The target is a HicA family toxin of a type II toxin-antitoxin system from an Acidimicrobiia bacterium, and the binder is a nanobody of 116 residues. Residues are numbered sequentially along each chain, not by an antibody scheme.

Target sequence: MSRRLTPVSHRDLLRKLRSLGWEGPMRGSKHSHMVRPGREYPLTIPNPHSGQEVSVPLLRQILRQAGISRDEWLDG

Starting nanobody: QVQLVESGGGLVQPGGRLRLSCAASGFTFSIILYQWYRQSPGTERELVAAIASAGGWTDYGDSVKGRFTISRDNAKTTVYLEMNSLKPEDTATYYCSAWDDDGRYWGRGTQVTVSS

Predicted starting complex, target first:
């Protein structure tokens, strides 16, 4: 049975992305962005809001944009 | 909304040094990332260096690491590439690039030629 993605806090999103080699965030006017060695494009993530979790649909979108598989995310 | 103008390219002997500048104008406060790329005829563009618009994050291509240094001066909205120990393999057109929330901007490039 496959492990499932779960919602995450903004803090845990950043912590996990950093463990996978992403650096940041750099805060833009609408969004925050992260960068990774060898990746041409910055990754777009939501700006932080106190108490608000990142939903599974949004997390999937972020992982797809970053080229991170579900297993990489869950193992990291 | 952002314009990028490179300067500082030229002809230099192997082992020499150059400093490239990339002057940004327009809505520069929205920029999150600056990059230098280079391209020789018949090849794909290669990432040379990158610097976040805030903080200390930088990145370098393997072939230039230890020889090139990217830096920025936010008061002048200018990014620099200090190139030391230049080799003939560094000969290319060097392009400045910047990202904001909406996309990417490119400069027109400046030629660097390293030749004995």
């Amino acid at each position: 049975m496959s492990r499932r993605l779960t919602p995450v806090s903004h803090r845990d999103l950043l912590r996990k992305l950093r463990s996978l080699g992403w650096e940041g965030p750099m805060r833009g006017s609408k969004h925050s962005h992260m960068v990774r060695p060898g990746r041409e494009y910055p990754l777009t993530i939501p700006n932080p809001h106190s108490g608000q979790e990142v939903s599974v649909p949004l997390l999937r979108q972020i992982l797809r944009q970053a080229g991170i598989s579900r297993d990489e995310w869950l193992d990291g | 909304q952002v314009q990028l103008v490179e300067s500082g390219g030229g002809l230099v002997q192997p082992g020499g040094r150059l400093r490239l500048s990339c002057a940004a104008s327009g809505f520069t406060f929205s920029i999150i990332l600056y990059q230098w790329y280079r391209q020789s005829p018949g090849t794909e563009r290669e990432l040379v260096a990158a610097i976040a618009s805030a903080g200390g994050w930088t990145d370098y291509g393997d072939s230039v690491k230890g020889r090139f240094t990217i830096s920025r001066d936010n008061a002048k909205t200018t990014v620099y590439l200090e190139m030391n120990s230049l080799k003939p393999e560094d000969t290319a057109t060097y392009y400045c690039s910047a990202w904001d929330d909406d996309g990417r901007y490119w400069g027109r490039g400046t030629q660097v030629t390293v030749s004995s």

All structures here are models, and each verdict on binding is likewise computed, resting on how a structure prediction model scores the interface; nothing is measured.

In the starting model, the nanobody covers a target surface running from Glu23 to Pro42, mostly loop, with His33 in a strand. From CDR1, Ile32 meets target His33, Leu33 meets Val35, and Gln35 hydrogen-bonds to the backbone of Glu40. Framework Tyr37 also lies against Glu40. CDR2 places Ala52 on Met26, Trp57 on Glu23 and Val35, and Asp59 on Pro37, with a hydrogen bond to the backbone of Gly38. In CDR3, Trp99 covers Tyr41 and Pro42, Asp101 hydrogen-bonds around Ser29, Lys30 and His33, and Arg104 forms a salt bridge with Glu40.

The first step tests Trp99Phe/Arg104Lys in CDR3. Trp99 rests on target Tyr41 and Pro42, while Arg104 pairs with Glu40. The predicted effect is neutral, and the starting design remains the working design. Phe99 keeps both contacts, and Lys104 keeps the salt bridge while also touching Tyr41. Preserved aromaticity at one position and preserved charge at the other probably account for the even result.

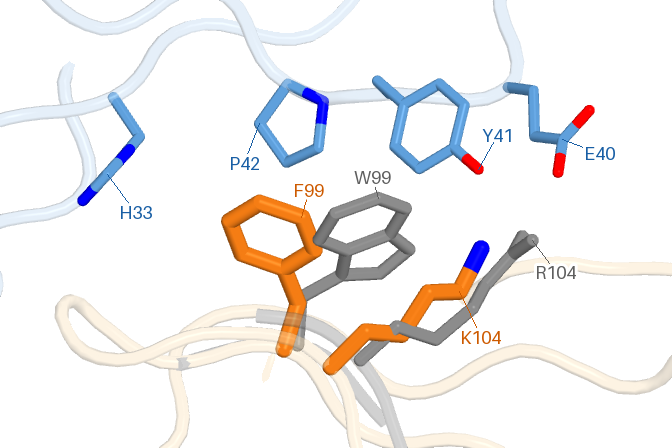
Close-up of Trp99Phe/Arg104Lys with target residues His33, Glu40, Tyr41 and Pro42; the old side chains are gray, the new ones orange and the target's residues blue. These views use one predicted model apiece and draw its polar contacts as dashes; some don't hold up in repeat predictions, and the text doesn't count them.

The next step combines Ile32Val in CDR1 with Asp101Leu in CDR3. Ile32 sits on target His33; Asp101 contacts Gly28 and Lys30 and hydrogen-bonds to Ser29, His33 and the backbone of Ser29 and Lys30. The double mutant underperforms in silico and is set aside. The model no longer places the interface reliably. A likely contributor is that leucine's side chain can neither hydrogen-bond nor offer a negative charge near Lys30, though the pair does not separate the two mutations.

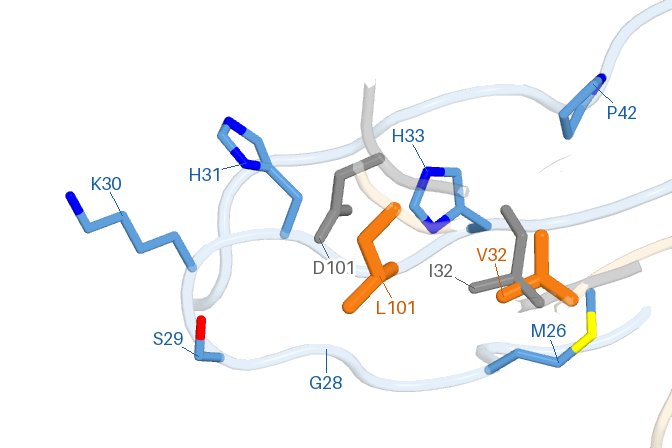
Close-up of Ile32Val/Asp101Leu with target residues Met26, Gly28, Ser29, Lys30, His31, His33 and Pro42.

Ala54Glu/Arg104Lys follows, again from the starting design. Ala54, in CDR2, has no steady contact with the target, and Arg104 holds its salt bridge with Glu40. This variant is superior by the score and becomes the working design. The new contacts are modest: Glu54 grazes Met26 and Arg27, and Lys104 only brushes Glu40. They do not explain the gain, nor does the step show which mutation matters.

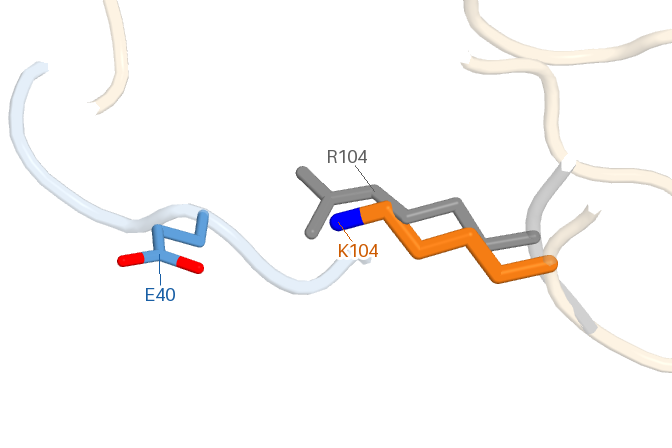
Close-up of Arg104Lys with target residue Glu40.

On this background, Asp101Gln/Lys104Tyr alters CDR3 twice. Asp101 now hydrogen-bonds to target His33 and to the backbone of Ser29, Lys30 and His31, while Lys104 makes its slight contact with Glu40. Computed binding goes down sharply, so the working design stands. No dependable placement remains for either new side chain. Glutamine is polar but uncharged, and the lost negative charge near Lys30 may contribute; Lys104Tyr could matter too.

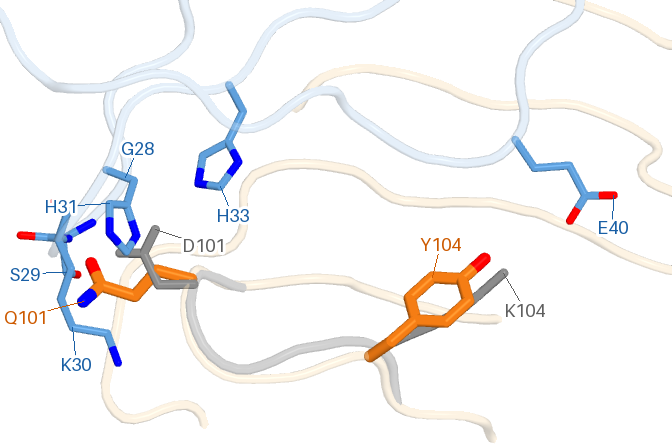
Close-up of Asp101Gln/Lys104Tyr, laid onto the earlier design's pose, with target residues Gly28, Ser29, Lys30, His31, His33 and Glu40.

The following step pairs Ser30Asp in CDR1 with Asp101Glu in CDR3. Ser30 hydrogen-bonds through its own backbone to target Ser29, and Asp101 holds the same network as before. By the score, the variant is inferior, and neither mutation is kept. The modelled interface becomes uncertain. Glutamate retains the charge of Asp101 but is longer, so size may matter there, although the added charge at position 30 is an equally open explanation.

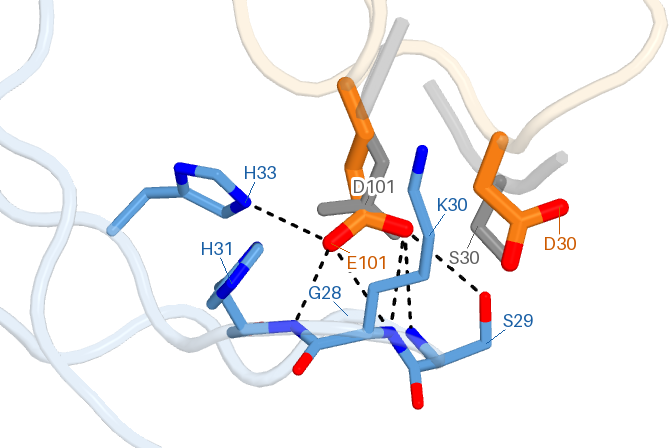
Close-up of Ser30Asp/Asp101Glu with target residues Gly28, Ser29, Lys30, His31 and His33.

Trp57Tyr then changes CDR2, where Trp57 lies over target Glu23, Val35, Arg36 and Pro37. In silico the variant performs on a par with the working design, which is retained. Tyr57 keeps all four contacts and adds a hydrogen bond to the backbone of Arg36, while Ala52 loses its contact with Met26. The retained aromatic ring probably preserves most of what tryptophan provides.

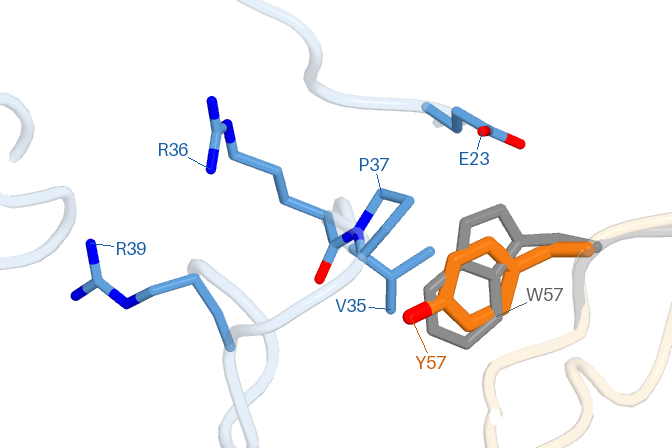
Close-up of Trp57Tyr with target residues Glu23, Val35, Arg36, Pro37 and Arg39.

Glu54Met/Trp99Thr comes next. Glu54 lightly touches target Met26 and Arg27; Trp99 covers Tyr41 and Pro42. The predicted effect is strongly negative, and both original residues stay. The model finds no trustworthy arrangement for the variant. Threonine is small and lacks an aromatic ring, which plausibly leaves Tyr41 and Pro42 poorly covered, but the contribution of Glu54Met is not isolated.

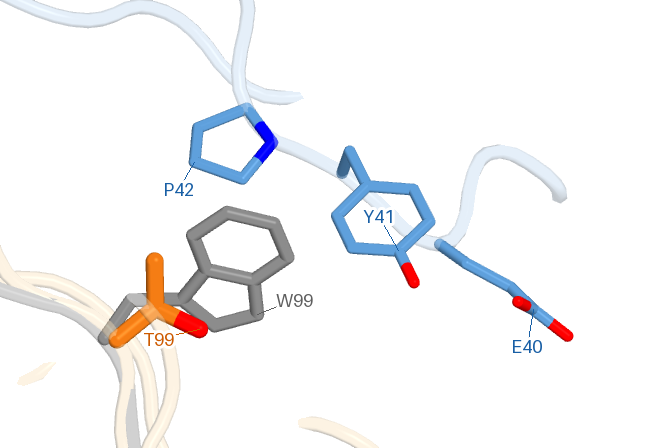
Close-up of Trp99Thr with target residues Glu40, Tyr41 and Pro42.

The next step changes CDR1 with Phe29Asn/Ile32Tyr. Phe29 touches target Ser29 and Lys30, and Ile32 sits on His33. The variant outperforms the working design in silico and replaces it. Asn29 retains only a faint contact with Ser29, whereas Tyr32 reaches Met26, His33 and Pro42 and hydrogen-bonds to His33; Ala52 no longer touches Met26. The larger, aromatic Tyr32 is a plausible source of the gain, with the role of Phe29Asn unresolved.

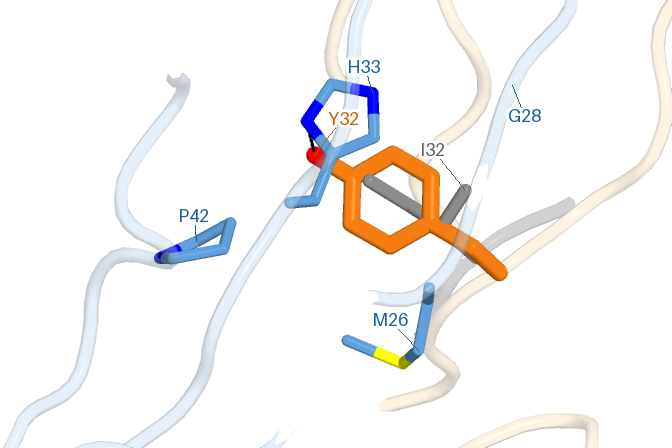
Close-up of Ile32Tyr with target residues Met26, Gly28, His33 and Pro42.

Tyr32Lys/Asp101Glu tests both loops again. Tyr32 has the contacts just described, and Asp101 still hydrogen-bonds to target Ser29, His33 and the backbone of Ser29, Lys30 and His31. Computed binding falls steeply, leaving the working design unchanged. The modelled pose is unreliable. Replacing an aromatic ring with a flexible, positively charged chain probably suits this patch badly, though Asp101Glu may share the blame.

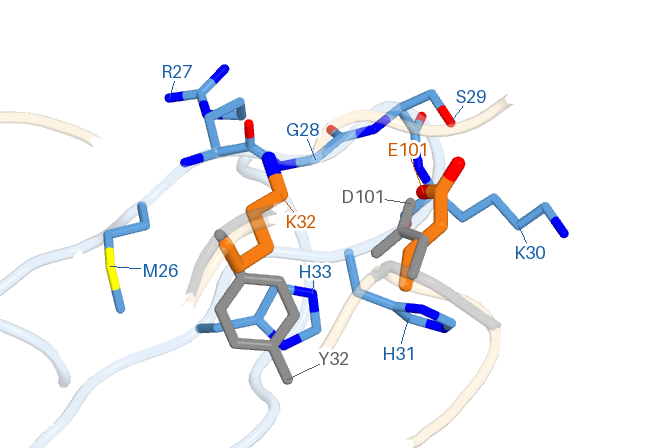
Close-up of Tyr32Lys/Asp101Glu, laid onto the earlier design's pose, with target residues Met26, Arg27, Gly28, Ser29, Lys30, His31 and His33.

In CDR2, Asp59Asn replaces a residue that touches target Pro37 and hydrogen-bonds to the backbone of Gly38. The mutation is inferior by the score and is not adopted. Asn59 barely reaches Pro37 and lacks the Gly38 bond. Elsewhere, Ser30, Ala52 and Trp57 gain contacts, but Leu33 and Leu47 lose theirs with Val35 and Glu40, and the salt bridge from Asp102 to Lys30 disappears. Removing the negative charge of Asp59 may weaken its local hold, with gains elsewhere failing to compensate.

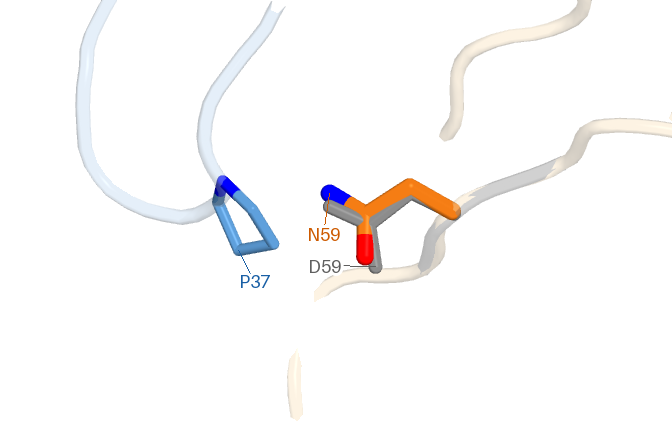
Close-up of Asp59Asn, with the old binder laid onto the new pose and target residue Pro37 drawn.

Tyr32Phe removes only the hydroxyl from a side chain that touches target Met26, His33 and Pro42 and hydrogen-bonds to His33. The predicted effect is negligible, and Tyr32 is retained. Phe32 keeps the three packing contacts without the hydrogen bond, and the Asp102 salt bridge to Lys30 is also absent. The aromatic ring therefore seems to matter more here than the hydroxyl.

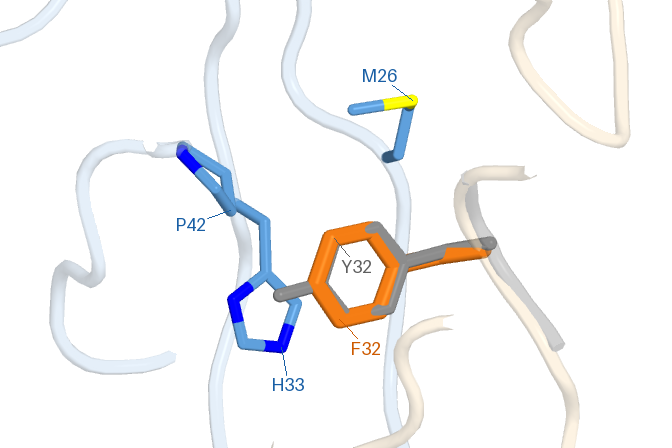
Close-up of Tyr32Phe with target residues Met26, His33 and Pro42.

Tyr32Val/Leu33Gly trims two neighbors in CDR1. Tyr32 covers Met26, His33 and Pro42 on the target, and Leu33 touches Val35 and Pro42. The variant underperforms by a wide margin in silico, so both mutations are dropped. Neither position retains a well-defined contact. The combined loss of nonpolar bulk is a reasonable explanation, without a way to divide it between the two.

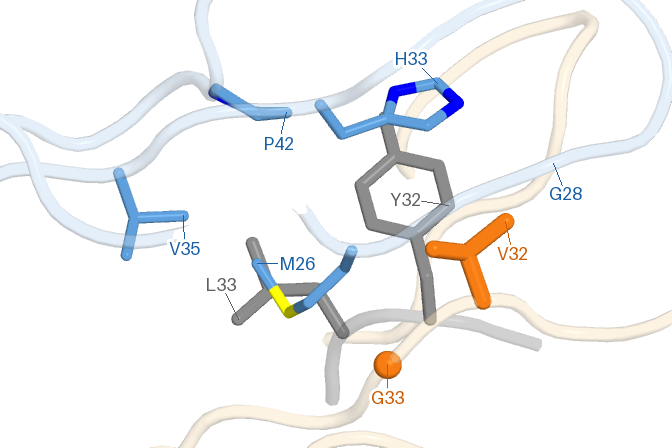
Close-up of Tyr32Val/Leu33Gly with target residues Met26, Gly28, His33, Val35 and Pro42.

Leu33Thr/Lys104Arg follows. Leu33 again contacts target Val35 and Pro42, and Lys104 makes its slight contact with Glu40. The predicted effect is strongly negative; the working design carries on. The interface is no longer modelled with confidence. Since Lys104Arg conserves charge, the smaller, more polar Thr33 is the likelier problem beside Val35 and Pro42, but this remains an inference from a paired change.

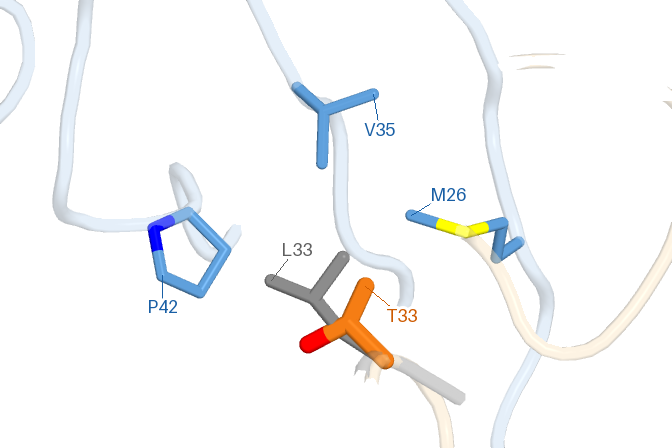
Close-up of Leu33Thr, laid onto the earlier design's pose, with target residues Met26, Val35 and Pro42.

Tyr32Glu places a carboxylate where Tyr32 touches target Met26, His33 and Pro42 and hydrogen-bonds to His33. Computed binding drops heavily, and tyrosine stays. The model offers no firm position for Glu32. A charged chain without an aromatic ring is probably a poor substitute beside Met26 and Pro42.

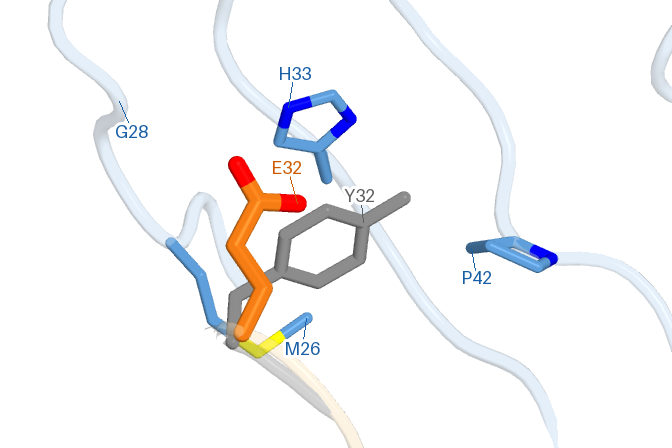
Close-up of Tyr32Glu, laid onto the earlier design's pose, with target residues Met26, Gly28, His33 and Pro42.

Trp57Phe returns to CDR2, where Trp57 lies against target Glu23, Val35, Arg36 and Pro37. The mutation is superior by the score, and Phe57 enters the working design. It touches the same four residues as tryptophan. The contacts therefore do not explain the improvement, though they show that a smaller aromatic ring can cover this patch.

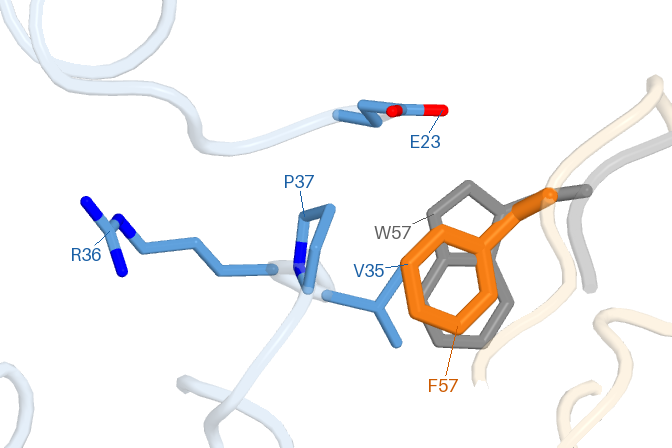
Close-up of Trp57Phe with target residues Glu23, Val35, Arg36 and Pro37.

Trp99Ile then tests CDR3 at the residue covering target Tyr41 and Pro42. Its predicted effect is strongly negative, and Trp99 is kept. Ile99 still touches Pro42 but not Tyr41, and Tyr32 also loses its contact with Pro42. Isoleucine is nonpolar but not aromatic, which suggests that greasiness alone is insufficient here.

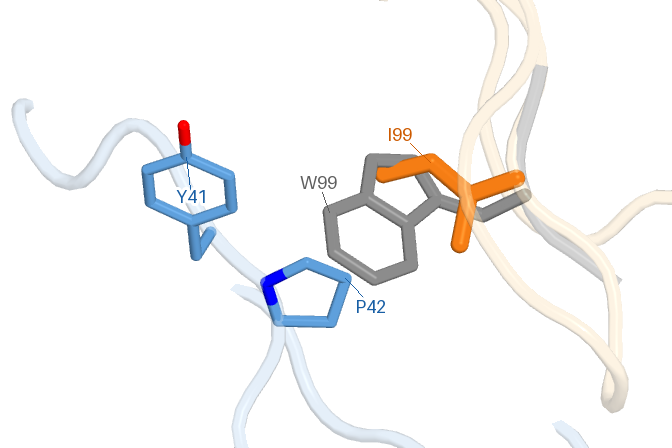
Close-up of Trp99Ile with target residues Tyr41 and Pro42.

The best design overall is the one reached with Trp57Phe. It carries Phe29Asn, Ile32Tyr, Ala54Glu, Trp57Phe and Arg104Lys, is far superior to the starting design by the score, and has a confidently modelled interface.

Final nanobody: QVQLVESGGGLVQPGGRLRLSCAASGFTNSIYLYQWYRQSPGTERELVAAIASEGGFTDYGDSVKGRFTISRDNAKTTVYLEMNSLKPEDTATYYCSAWDDDGKYWGRGTQVTVSS

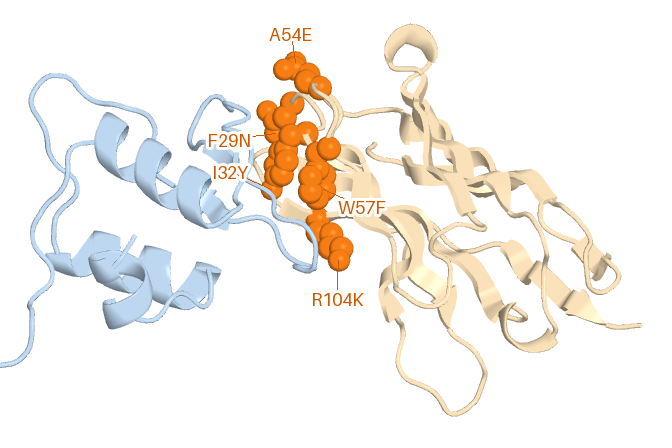
The whole final complex, with the target in pale blue, the binder in pale orange and the side chains that differ from the starting design as orange spheres.

For this target, the predictions favor aromatic side chains at three binder positions. Position 32 suits tyrosine or phenylalanine against Met26, His33 and Pro42; glutamate alone is strongly disfavored, and lysine and valine fail in combinations. Position 57 accepts tryptophan, tyrosine or phenylalanine over Glu23, Val35, Arg36 and Pro37, with phenylalanine ahead in the final background. Position 99 needs an aromatic ring over Tyr41 and Pro42: tryptophan serves well, phenylalanine holds level in a paired change, and isoleucine is a poor replacement.

Between these, the predictions favor leucine at position 33 beside Val35 and Pro42, though glycine and threonine are tested only in pairs. Aspartate is preferred at position 59, near Pro37 and Gly38. It also looks best at position 101, by Ser29, Lys30 and His33, where leucine, glutamine and glutamate all appear in losing pairs, so its individual importance is likely but unproven. Lysine at position 104 is compatible with nearby Glu40, and glutamate at position 54 is acceptable near Arg27, but neither can be credited separately for the gain they bring together. The clearest things to avoid are charge at position 32, loss of the aromatic ring at 99 and loss of the acid at 59.